# Interface swaps in an antibody Fv against a Chryseobacterium protein

The target is a chalcone isomerase domain-containing protein from Chryseobacterium.

Target sequence (residues named without a prefix): MKNVFMLALIFCASFCFAQKEDLKKTIKEESIGGSLDFTKTIEEKYSSAPFIRFGDILYNKKDFAILFWGAKVKHLGIESLDEAIKLWEEIHKKKLTKSENKALKTGFETKFE

Starting Fv (H: for heavy, L: for light, each chain numbered sequentially): VH: EVQLLESGGDLIQPGGSLRLSCAASGVTFNLGAMSWVRQAPGKGLEWVSIIYSRGRTYYADSVKGRFTISRDNSKNTLYLQMHSLRAEDTAVYYCARETHYTPMDVWGKGTTVTVSS VL: DIVMTQSPSFLSASVGDRVTITCRASQGVDDFLAWYQQKPGKAPKLLIQAADYLLSGVPSRFSGSGSGTEFTLTISSLQPEDFATYYCQQMESIPYTFGQGTKVEIK

Backbone model:
Amino acid sequence: MKNVFMLALIFCASFCFAQKEDLKKTIKEESIGGSLDFTKTIEEKYSSAPFIRFGDILYNKKDFAILFWGAKVKHLGIESLDEAIKLWEEIHKKKLTKSENKALKTGFETKFE
Amino acid sequence: EVQLLESGGDLIQPGGSLRLSCAASGVTFNLGAMSWVRQAPGKGLEWVSIIYSRGRTYYADSVKGRFTISRDNSKNTLYLQMHSLRAEDTAVYYCARETHYTPMDVWGKGTTVTVSS
Amino acid sequence: DIVMTQSPSFLSASVGDRVTITCRASQGVDDFLAWYQQKPGKAPKLLIQAADYLLSGVPSRFSGSGSGTEFTLTISSLQPEDFATYYCQQMESIPYTFGQGTKVEIK
């Protein structure tokens, strides 16, 4: 029975590593048109104003959707802002603008409870 | 609706001081950001200063160190304290405010400052 | 400071004409761009915010477009009350600079 226990231990370590890779894959799959794409919800909820206020800052709707994405990926377990930035830019195949970067940073650093 | 009325504009000598006021009234009492914008005779619009609802302030470089923006929420009034006035400060001064998350949506009619010896 | 440059500075047009005014920013301002109308002796009036968001009560003949560094205000069919000076303003970064203005005159 030692071989079964050794296999279970090896499987547990591999499973934990695979869960981190599955997180990034899930985020990539869900960020455009999926459960992590907040664009439509934000546009519909805030259709009667040009901007959305968060703290002292006014965000356009596109940027506010990015703010929510940043908060959500932090909650899901992305460990650093640099990782979130790289992941967002990979998903959207573009560099963040100055205002988009500010929104992502704000969302990632804000605790939503 | 929100209405703004500026006052305190005057003829003053260079080096002098003035305080402009902007009284806000109306049905909507949202405490959004408030700004001063000026327009010299025959010239375009120049942004002067902003104060956010939590009290953070910013100034154009042309007035930094000489002008102070402030607000008194109990009087629903915006102020611009001006010191060391120069001829180039001669302008109509407008106040403007955010309403319904729309920056500079509502404007006052302006008050005229003339700096001349 | 982000410099906002409007084109043209003067425009002569007739009632019914389609009028196009452009605004160019020296740096990217995303869609943090406003358009104002000002008549002589009056305060500016906000027409458009966020590049293309038409304010309530502004006639639908006014429209805005653009993002980044290039923006356009369009009046689809010019009316007598539209003869005025038009300003763009960026609000991406302080100072919130205005363009130099475009005066629209009767031909």

All structures and effects on binding described here are computed, not measured.

## Variant 1

What happens when H:R56E in CDR-H2 is combined with L:D30L in CDR-L1?

Prediction: The pair is computed to be strongly unfavorable, so the starting design remains the running best. There, L:Asp30 forms a salt bridge with Lys62 and a hydrogen bond with Ser99, while H:Arg56 only grazes target Asp56. Leucine cannot make those polar bonds, and glutamate might repel Asp56. The variant cannot be placed reliably on the target, so both explanations are inferences.

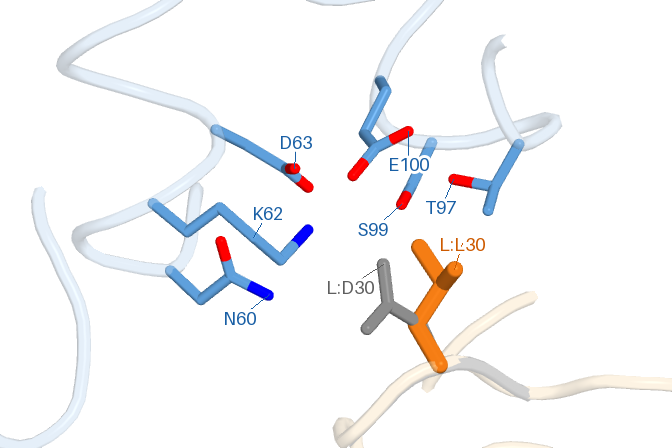
L:D30L overlaid on the starting pose, with the old side chain gray, the new one orange, and target residues including Lys62, Asp63 and Ser99 blue. Only one of the repeated predictions is pictured each time, with dashes for its possible hydrogen bonds; the text goes by what most predictions agree on, which may be fewer bonds.

## Variant 2

What does L:F32Y, which adds a hydroxyl in CDR-L1, do?

Prediction: This swap is computed to be strongly favorable and gives the new running best. Like phenylalanine, L:Tyr32 rests against Phe51, Asn60 and Ser99, but it also reaches Tyr59 and hydrogen-bonds to Asp63 and the Asn60 backbone. The hydroxyl probably anchors a ring that already fits. Other bonds appear too, including a salt bridge from L:Glu92 to Lys102.

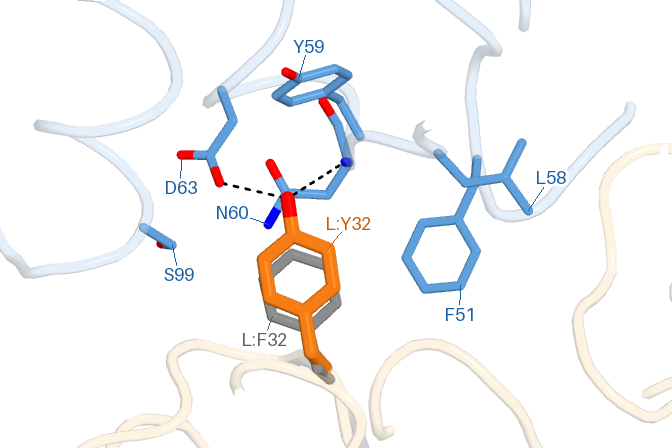
L:F32Y among target Phe51, Tyr59, Asn60, Asp63 and Ser99.

## Variant 3

How do H:A33P in CDR-H1 and H:R54S in CDR-H2 fare?

Prediction: Together they are computed to be favorable, and both are carried forward. H:Ala33 has no stable contact, whereas proline lies against Arg53 on a target strand. H:Arg54 leans on loop residues Gly55 and Asp56, while serine hydrogen-bonds to Asp56 through both backbone and side chain. These gains apparently outweigh losses such as the bond from H:Ser53 to Asp56, though neither swap can be credited alone.

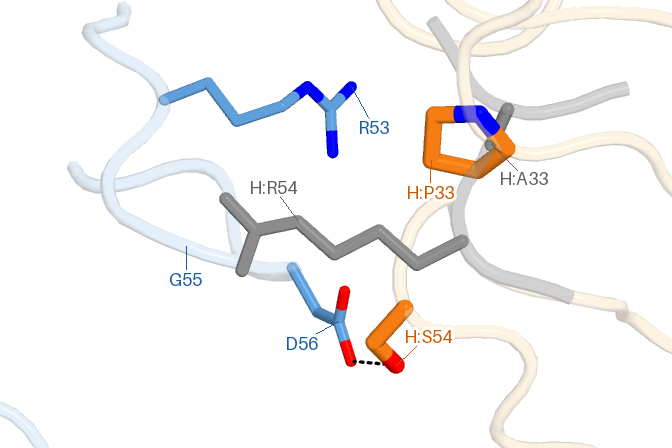
H:R54S and H:A33P beside target Arg53, Gly55 and Asp56.

## Variant 4

What comes of H:H100Q in CDR-H3 with L:D31N in CDR-L1?

Prediction: The result is computed to be favorable and becomes the running best. H:His100 only brushes Arg53 and Leu58, but glutamine hydrogen-bonds to the Arg53 backbone through its own backbone and side chain. Neighboring H:Tyr101 gains contact with Tyr46. L:Asn31 keeps aspartate's packing and hydrogen bond with Asn60. The contacts point toward the heavy-chain swap, but removing the light-chain charge may also matter.

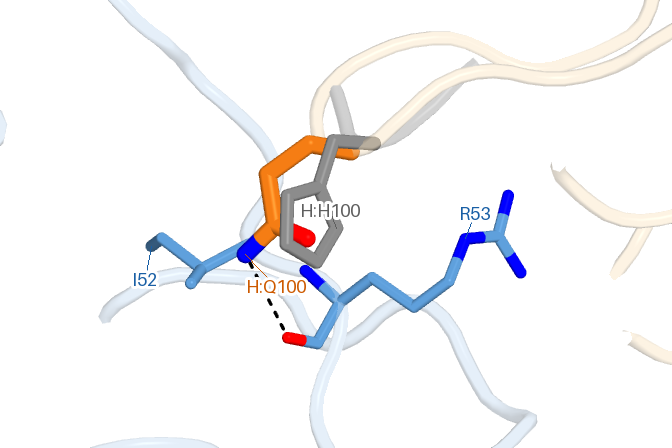
H:H100Q alongside target Ile52 and Arg53.

## Variant 5

How does the design respond to H:S53A in CDR-H2 and L:S93E in CDR-L3?

Prediction: The pair is computed to be roughly neutral and is not kept. Serine and alanine at H:53 both merely skim Asp56. L:Glu93 turns serine's hydrogen bond with Lys98 into a salt bridge, but L:Glu92 loses its own bridge to that lysine. The new charge seems to take over a partner already in use.

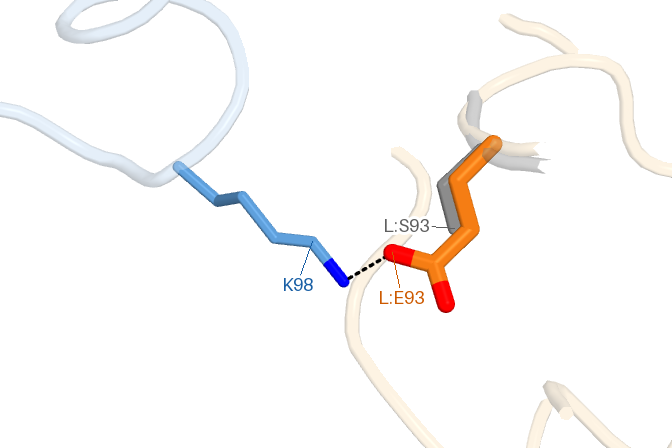
L:S93E next to target Lys98.

## Variant 6

What if H:R56S is paired with L:A50M in CDR-L2?

Prediction: This variant is computed to be strongly unfavorable and is dropped. H:56 stays at the fringe of Asp56. Methionine keeps alanine's contacts with Pro50 and Phe51 and extends to Asn60, while L:Asn31 loses its packing there and H:Tyr101 leaves Tyr46. The longer side chain may crowd a snug site, although the loss of arginine could contribute.

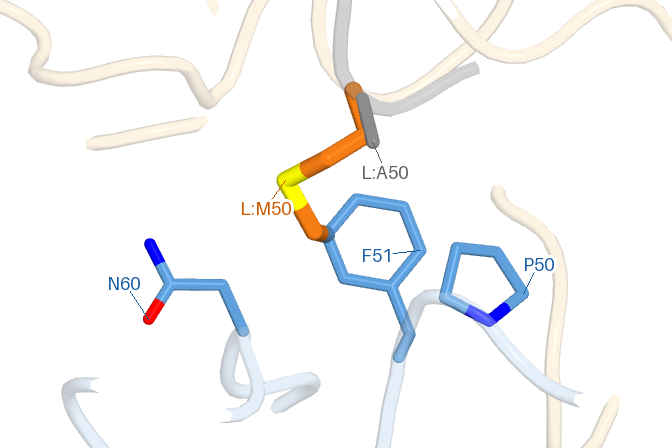
L:A50M with target Pro50, Phe51 and Asn60.

## Variant 7

What is the effect of H:Y52R in CDR-H2 plus H:E98D in CDR-H3?

Prediction: It is computed to be unfavorable, and the running best stands. Arginine contacts Asp56 and Ile57 as tyrosine does, and aspartate retains the salt bridge to Arg53, so the direct contacts explain little. However, H:Gln100 loses its bonds to the Arg53 backbone and H:Tyr101 loses Tyr46, suggesting that CDR-H3 shifts.

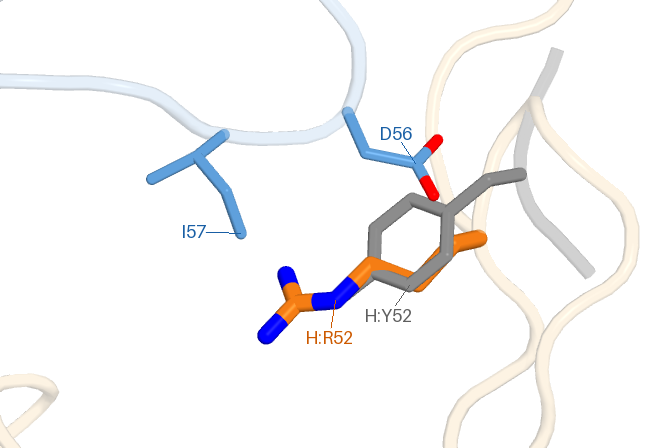
H:Y52R beside target Asp56 and Ile57.

## Variant 8

Where do H:E98R and L:D30H take the design?

Prediction: The combination is computed to be strongly unfavorable, and neither swap is kept. In the running best, H:Glu98 pairs with Arg53 and L:Asp30 with Lys62. The variant removes both acids and may set arginine against arginine. Poor charge matching is a plausible cause, but no dependable structure of the complex emerges to confirm it.

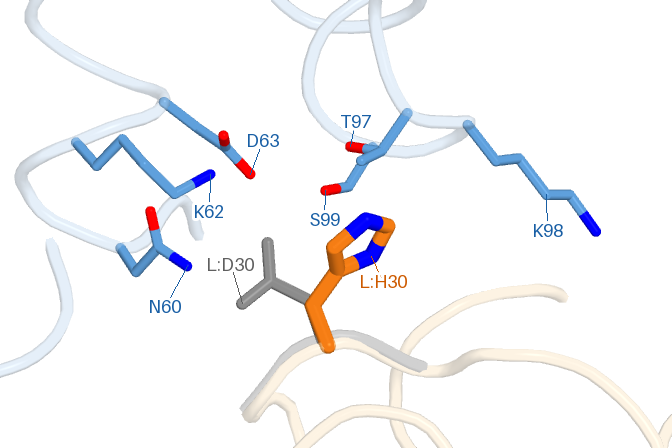
L:D30H overlaid on the running best's pose, near target Lys62, Asp63 and Ser99.

## Variant 9

What does L:D30Y do on its own?

Prediction: Tyrosine here is computed to be strongly unfavorable, so aspartate stays. The ring lies against Asn60 and Lys62, but the Lys62 salt bridge and Ser99 hydrogen bond disappear, as does the packing of L:Asn31 on Asn60. This isolated swap suggests that aspartate's polar bonds are worth more than added bulk, even with the like charge of Asp63 nearby.

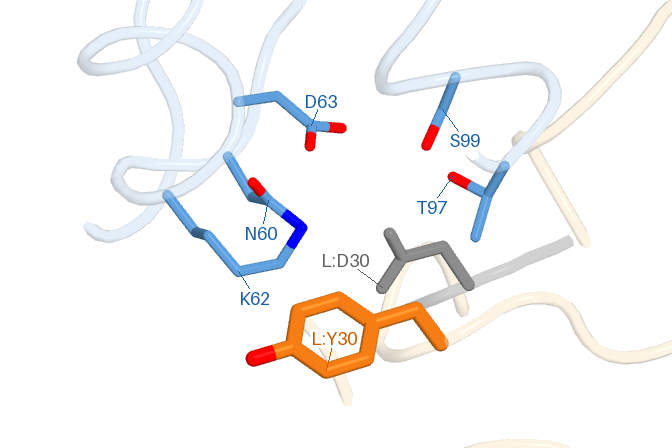
L:D30Y among target Asn60, Lys62, Asp63 and Ser99.

## Variant 10

How does H:P103I in CDR-H3 compare?

Prediction: The swap is computed to be about neutral, and proline is retained. H:Pro103 touches Phe51 and Leu58, whereas isoleucine touches only Leu58. Another nonpolar side chain apparently serves about as well on this hydrophobic patch, perhaps because the light chain still covers Phe51.

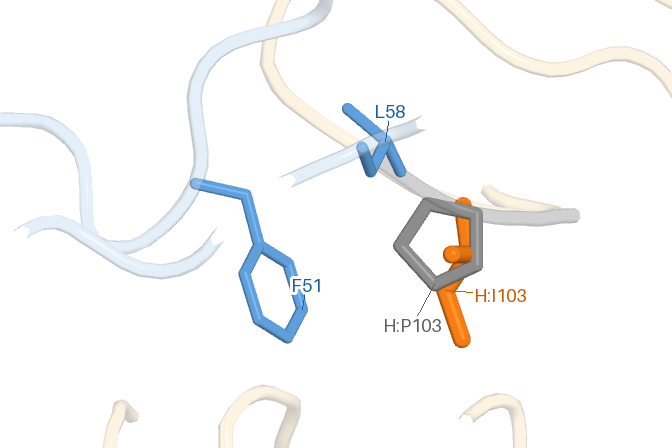
H:P103I with target Phe51 and Leu58.

## Variant 11

What follows from L:D30S together with L:S93H?

Prediction: These swaps are computed to be unfavorable and are set aside. L:Ser30 hydrogen-bonds to Asn60 in place of aspartate's bonds to Lys62 and Ser99. Histidine at L:93 hardly reaches Lys98, serine's hydrogen-bond partner, and L:Glu92 loses its packing and salt bridge with that residue. A looser hold on these helical lysines probably accounts for the decline.

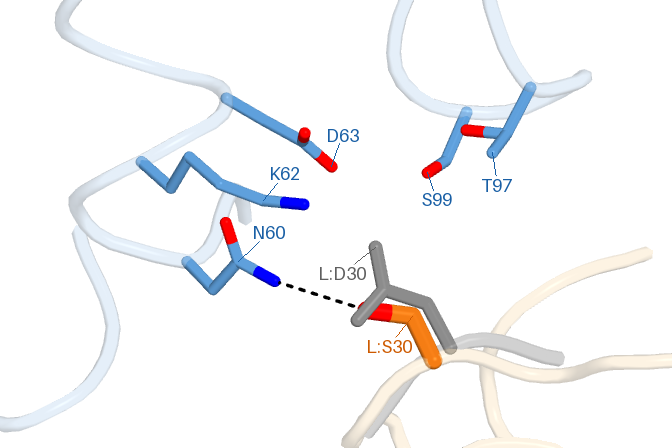
L:D30S near target Asn60, Lys62 and Ser99.

## Variant 12

What if CDR-H2 takes both H:Y52K and H:S54P?

Prediction: The altered loop is computed to be unfavorable, leaving the running best unchanged. Lysine stays against Asp56 and bonds to its backbone, but lacks tyrosine's contact with Ile57. Proline, having neither a hydroxyl nor a backbone NH, gives up serine's hydrogen bonds to Asp56. The salt bridge from H:Glu98 to Arg53 also disappears, and any of these losses may contribute.

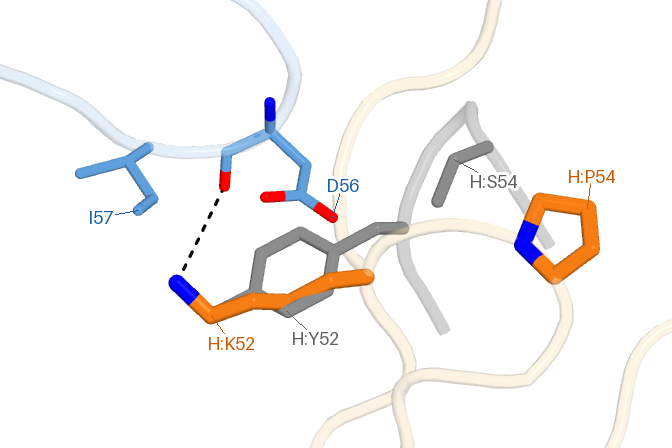
H:Y52K and H:S54P beside target Asp56 and Ile57.

## Variant 13

How do L:N31Q in CDR-L1 and L:Y96V in CDR-L3 work out?

Prediction: The variant is computed to be unfavorable and is not adopted. L:Asn31 nestles against Asn60 and hydrogen-bonds to it, while glutamine only grazes Phe51, so the longer amide may be poorly placed. Valine loses tyrosine's faint contact with Ile57, and H:Tyr52 comes away from Ile57 too. New contacts elsewhere, such as L:Met91 with Phe51, do not appear to compensate.

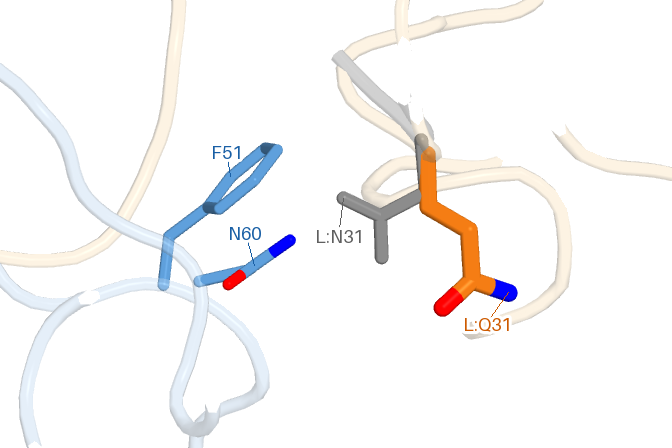
L:N31Q with target Phe51 and Asn60.

## Variant 14

What results from H:T99I in CDR-H3 plus L:D30F?

Prediction: The outcome is computed to be strongly unfavorable, and both swaps are discarded. Phenylalanine rests on Ser99 without aspartate's salt bridge or hydrogen bond, echoing variant 9. H:Thr99 makes a backbone hydrogen bond to Arg53, but isoleucine has no lasting contact, and H:Gln100 also loses its bonds to Arg53. The cost may therefore come from both chains.

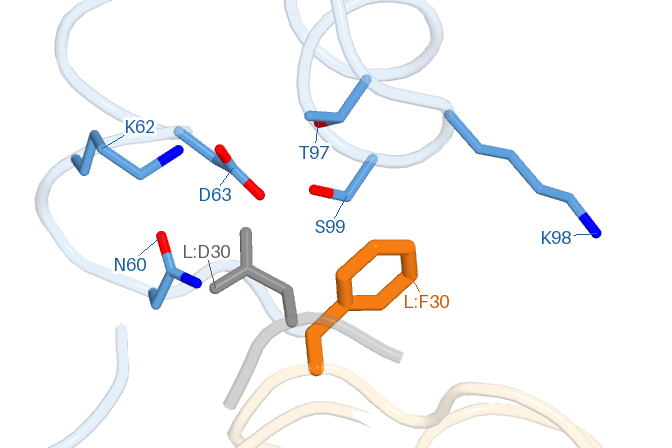
L:D30F near target Lys62, Asp63 and Ser99.

## Variant 15

What does the single swap H:P33F bring?

Prediction: Phenylalanine is computed to be unfavorable, so proline remains. Either residue lies against Arg53, but with the larger ring H:Tyr52 loses Ile57, H:Ser54 loses its backbone bond to Asp56, and H:Tyr101 loses Tyr46. A compact residue here probably lets the neighboring loops settle onto the target.

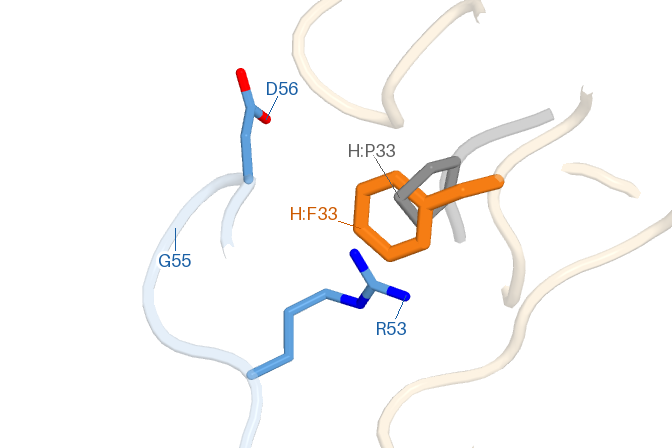
H:P33F beside target Arg53, Gly55 and Asp56.

## Variant 16

What happens when CDR-L2 receives L:A50W and L:Y53T?

Prediction: Jointly they are computed to be strongly unfavorable, and the running best holds. Tryptophan adds Leu58 to alanine's contacts with Pro50 and Phe51. Threonine loses tyrosine's packing on Pro50 and its hydrogen bond to the Ser48 backbone. Heavy-chain bonds to Arg53 and Asp56 are lost as well. As in variant 6, bulk at L:50 may displace the binder, though neither variant isolates that effect.

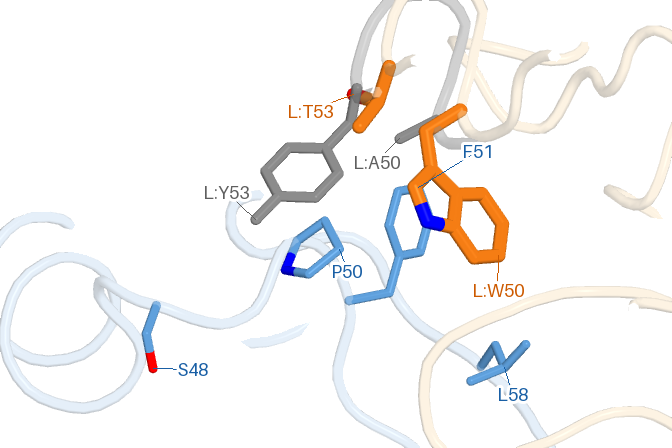
L:A50W and L:Y53T with target Ser48, Pro50, Phe51 and Leu58.

## Variant 17

How does H:T99I fare alongside L:E92L in CDR-L3?

Prediction: This pairing is computed to be unfavorable and is not carried forward. Leucine preserves glutamate's packing on Lys98 and Ser99 and its backbone bond to Lys102, but cannot form salt bridges with the lysines. As in variant 14, H:99 and H:Gln100 lose their bonds to Arg53, hinting that threonine supports the loop's shape.

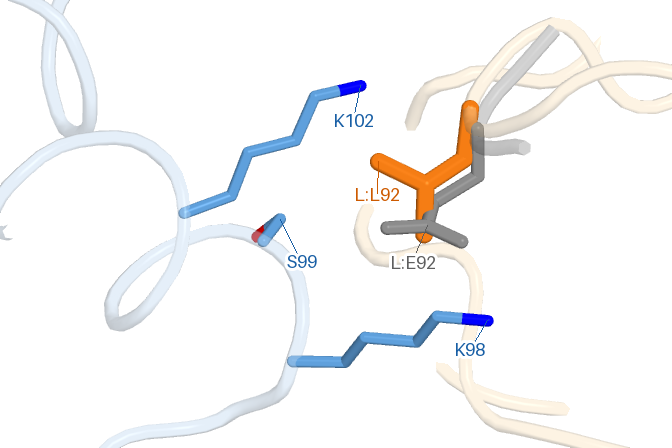
L:E92L next to target Lys98, Ser99 and Lys102.

## The overall best design

Variant 4 is the overall best, carrying H:A33P, H:R54S, H:H100Q, L:D31N and L:F32Y. Relative to the start, it is computed to be strongly favorable, and its interface is modelled with confidence.

Final Fv: VH: EVQLLESGGDLIQPGGSLRLSCAASGVTFNLGPMSWVRQAPGKGLEWVSIIYSSGRTYYADSVKGRFTISRDNSKNTLYLQMHSLRAEDTAVYYCARETQYTPMDVWGKGTTVTVSS VL: DIVMTQSPSFLSASVGDRVTITCRASQGVDNYLAWYQQKPGKAPKLLIQAADYLLSGVPSRFSGSGSGTEFTLTISSLQPEDFATYYCQQMESIPYTFGQGTKVEIK

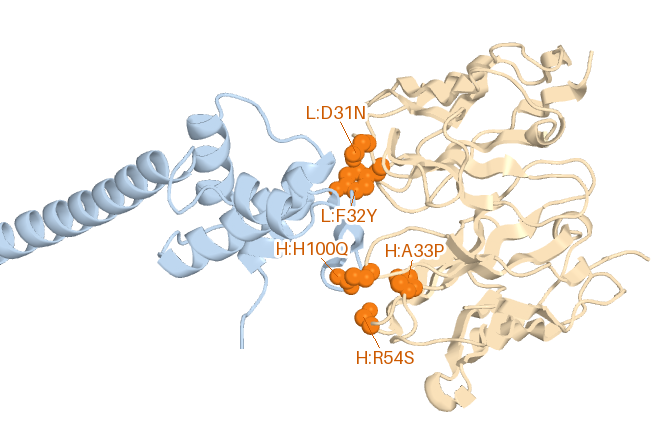
The whole final complex, with the target pale blue, the binder pale orange, and side chains that differ from the start as orange spheres.

## What does this target want from a binder?

The predictions favor tyrosine at L:32, the clearest single gain, with its ring against Phe51 and hydrogen bonds to Asn60 and Asp63. They also favor acids facing the target's basic residues: L:Asp30 at Lys62, L:Glu92 at Lys98 and Lys102, and H:Glu98 at Arg53. Of these acids, only L:Asp30 is tested alone.

Around the target's strands and adjoining loops, the predictions favor polar residues of suitable length: H:Ser54 at Asp56, H:Thr99 and H:Gln100 at Arg53, and L:Asn31 at Asn60. Tyrosines at H:52, H:101 and L:53 supply packing, as do L:Gln49 and the compact H:Pro33 and L:Ala50. H:103 accepts either proline or isoleucine.

The predictions argue against replacing L:Asp30, especially with a bulky residue, and against a large ring at H:33. Paired swaps also caution against enlarging L:50 or disturbing the hold of CDR-H3 on the Arg53 backbone. A new contact tends to bring no predicted gain when it simply displaces an existing one.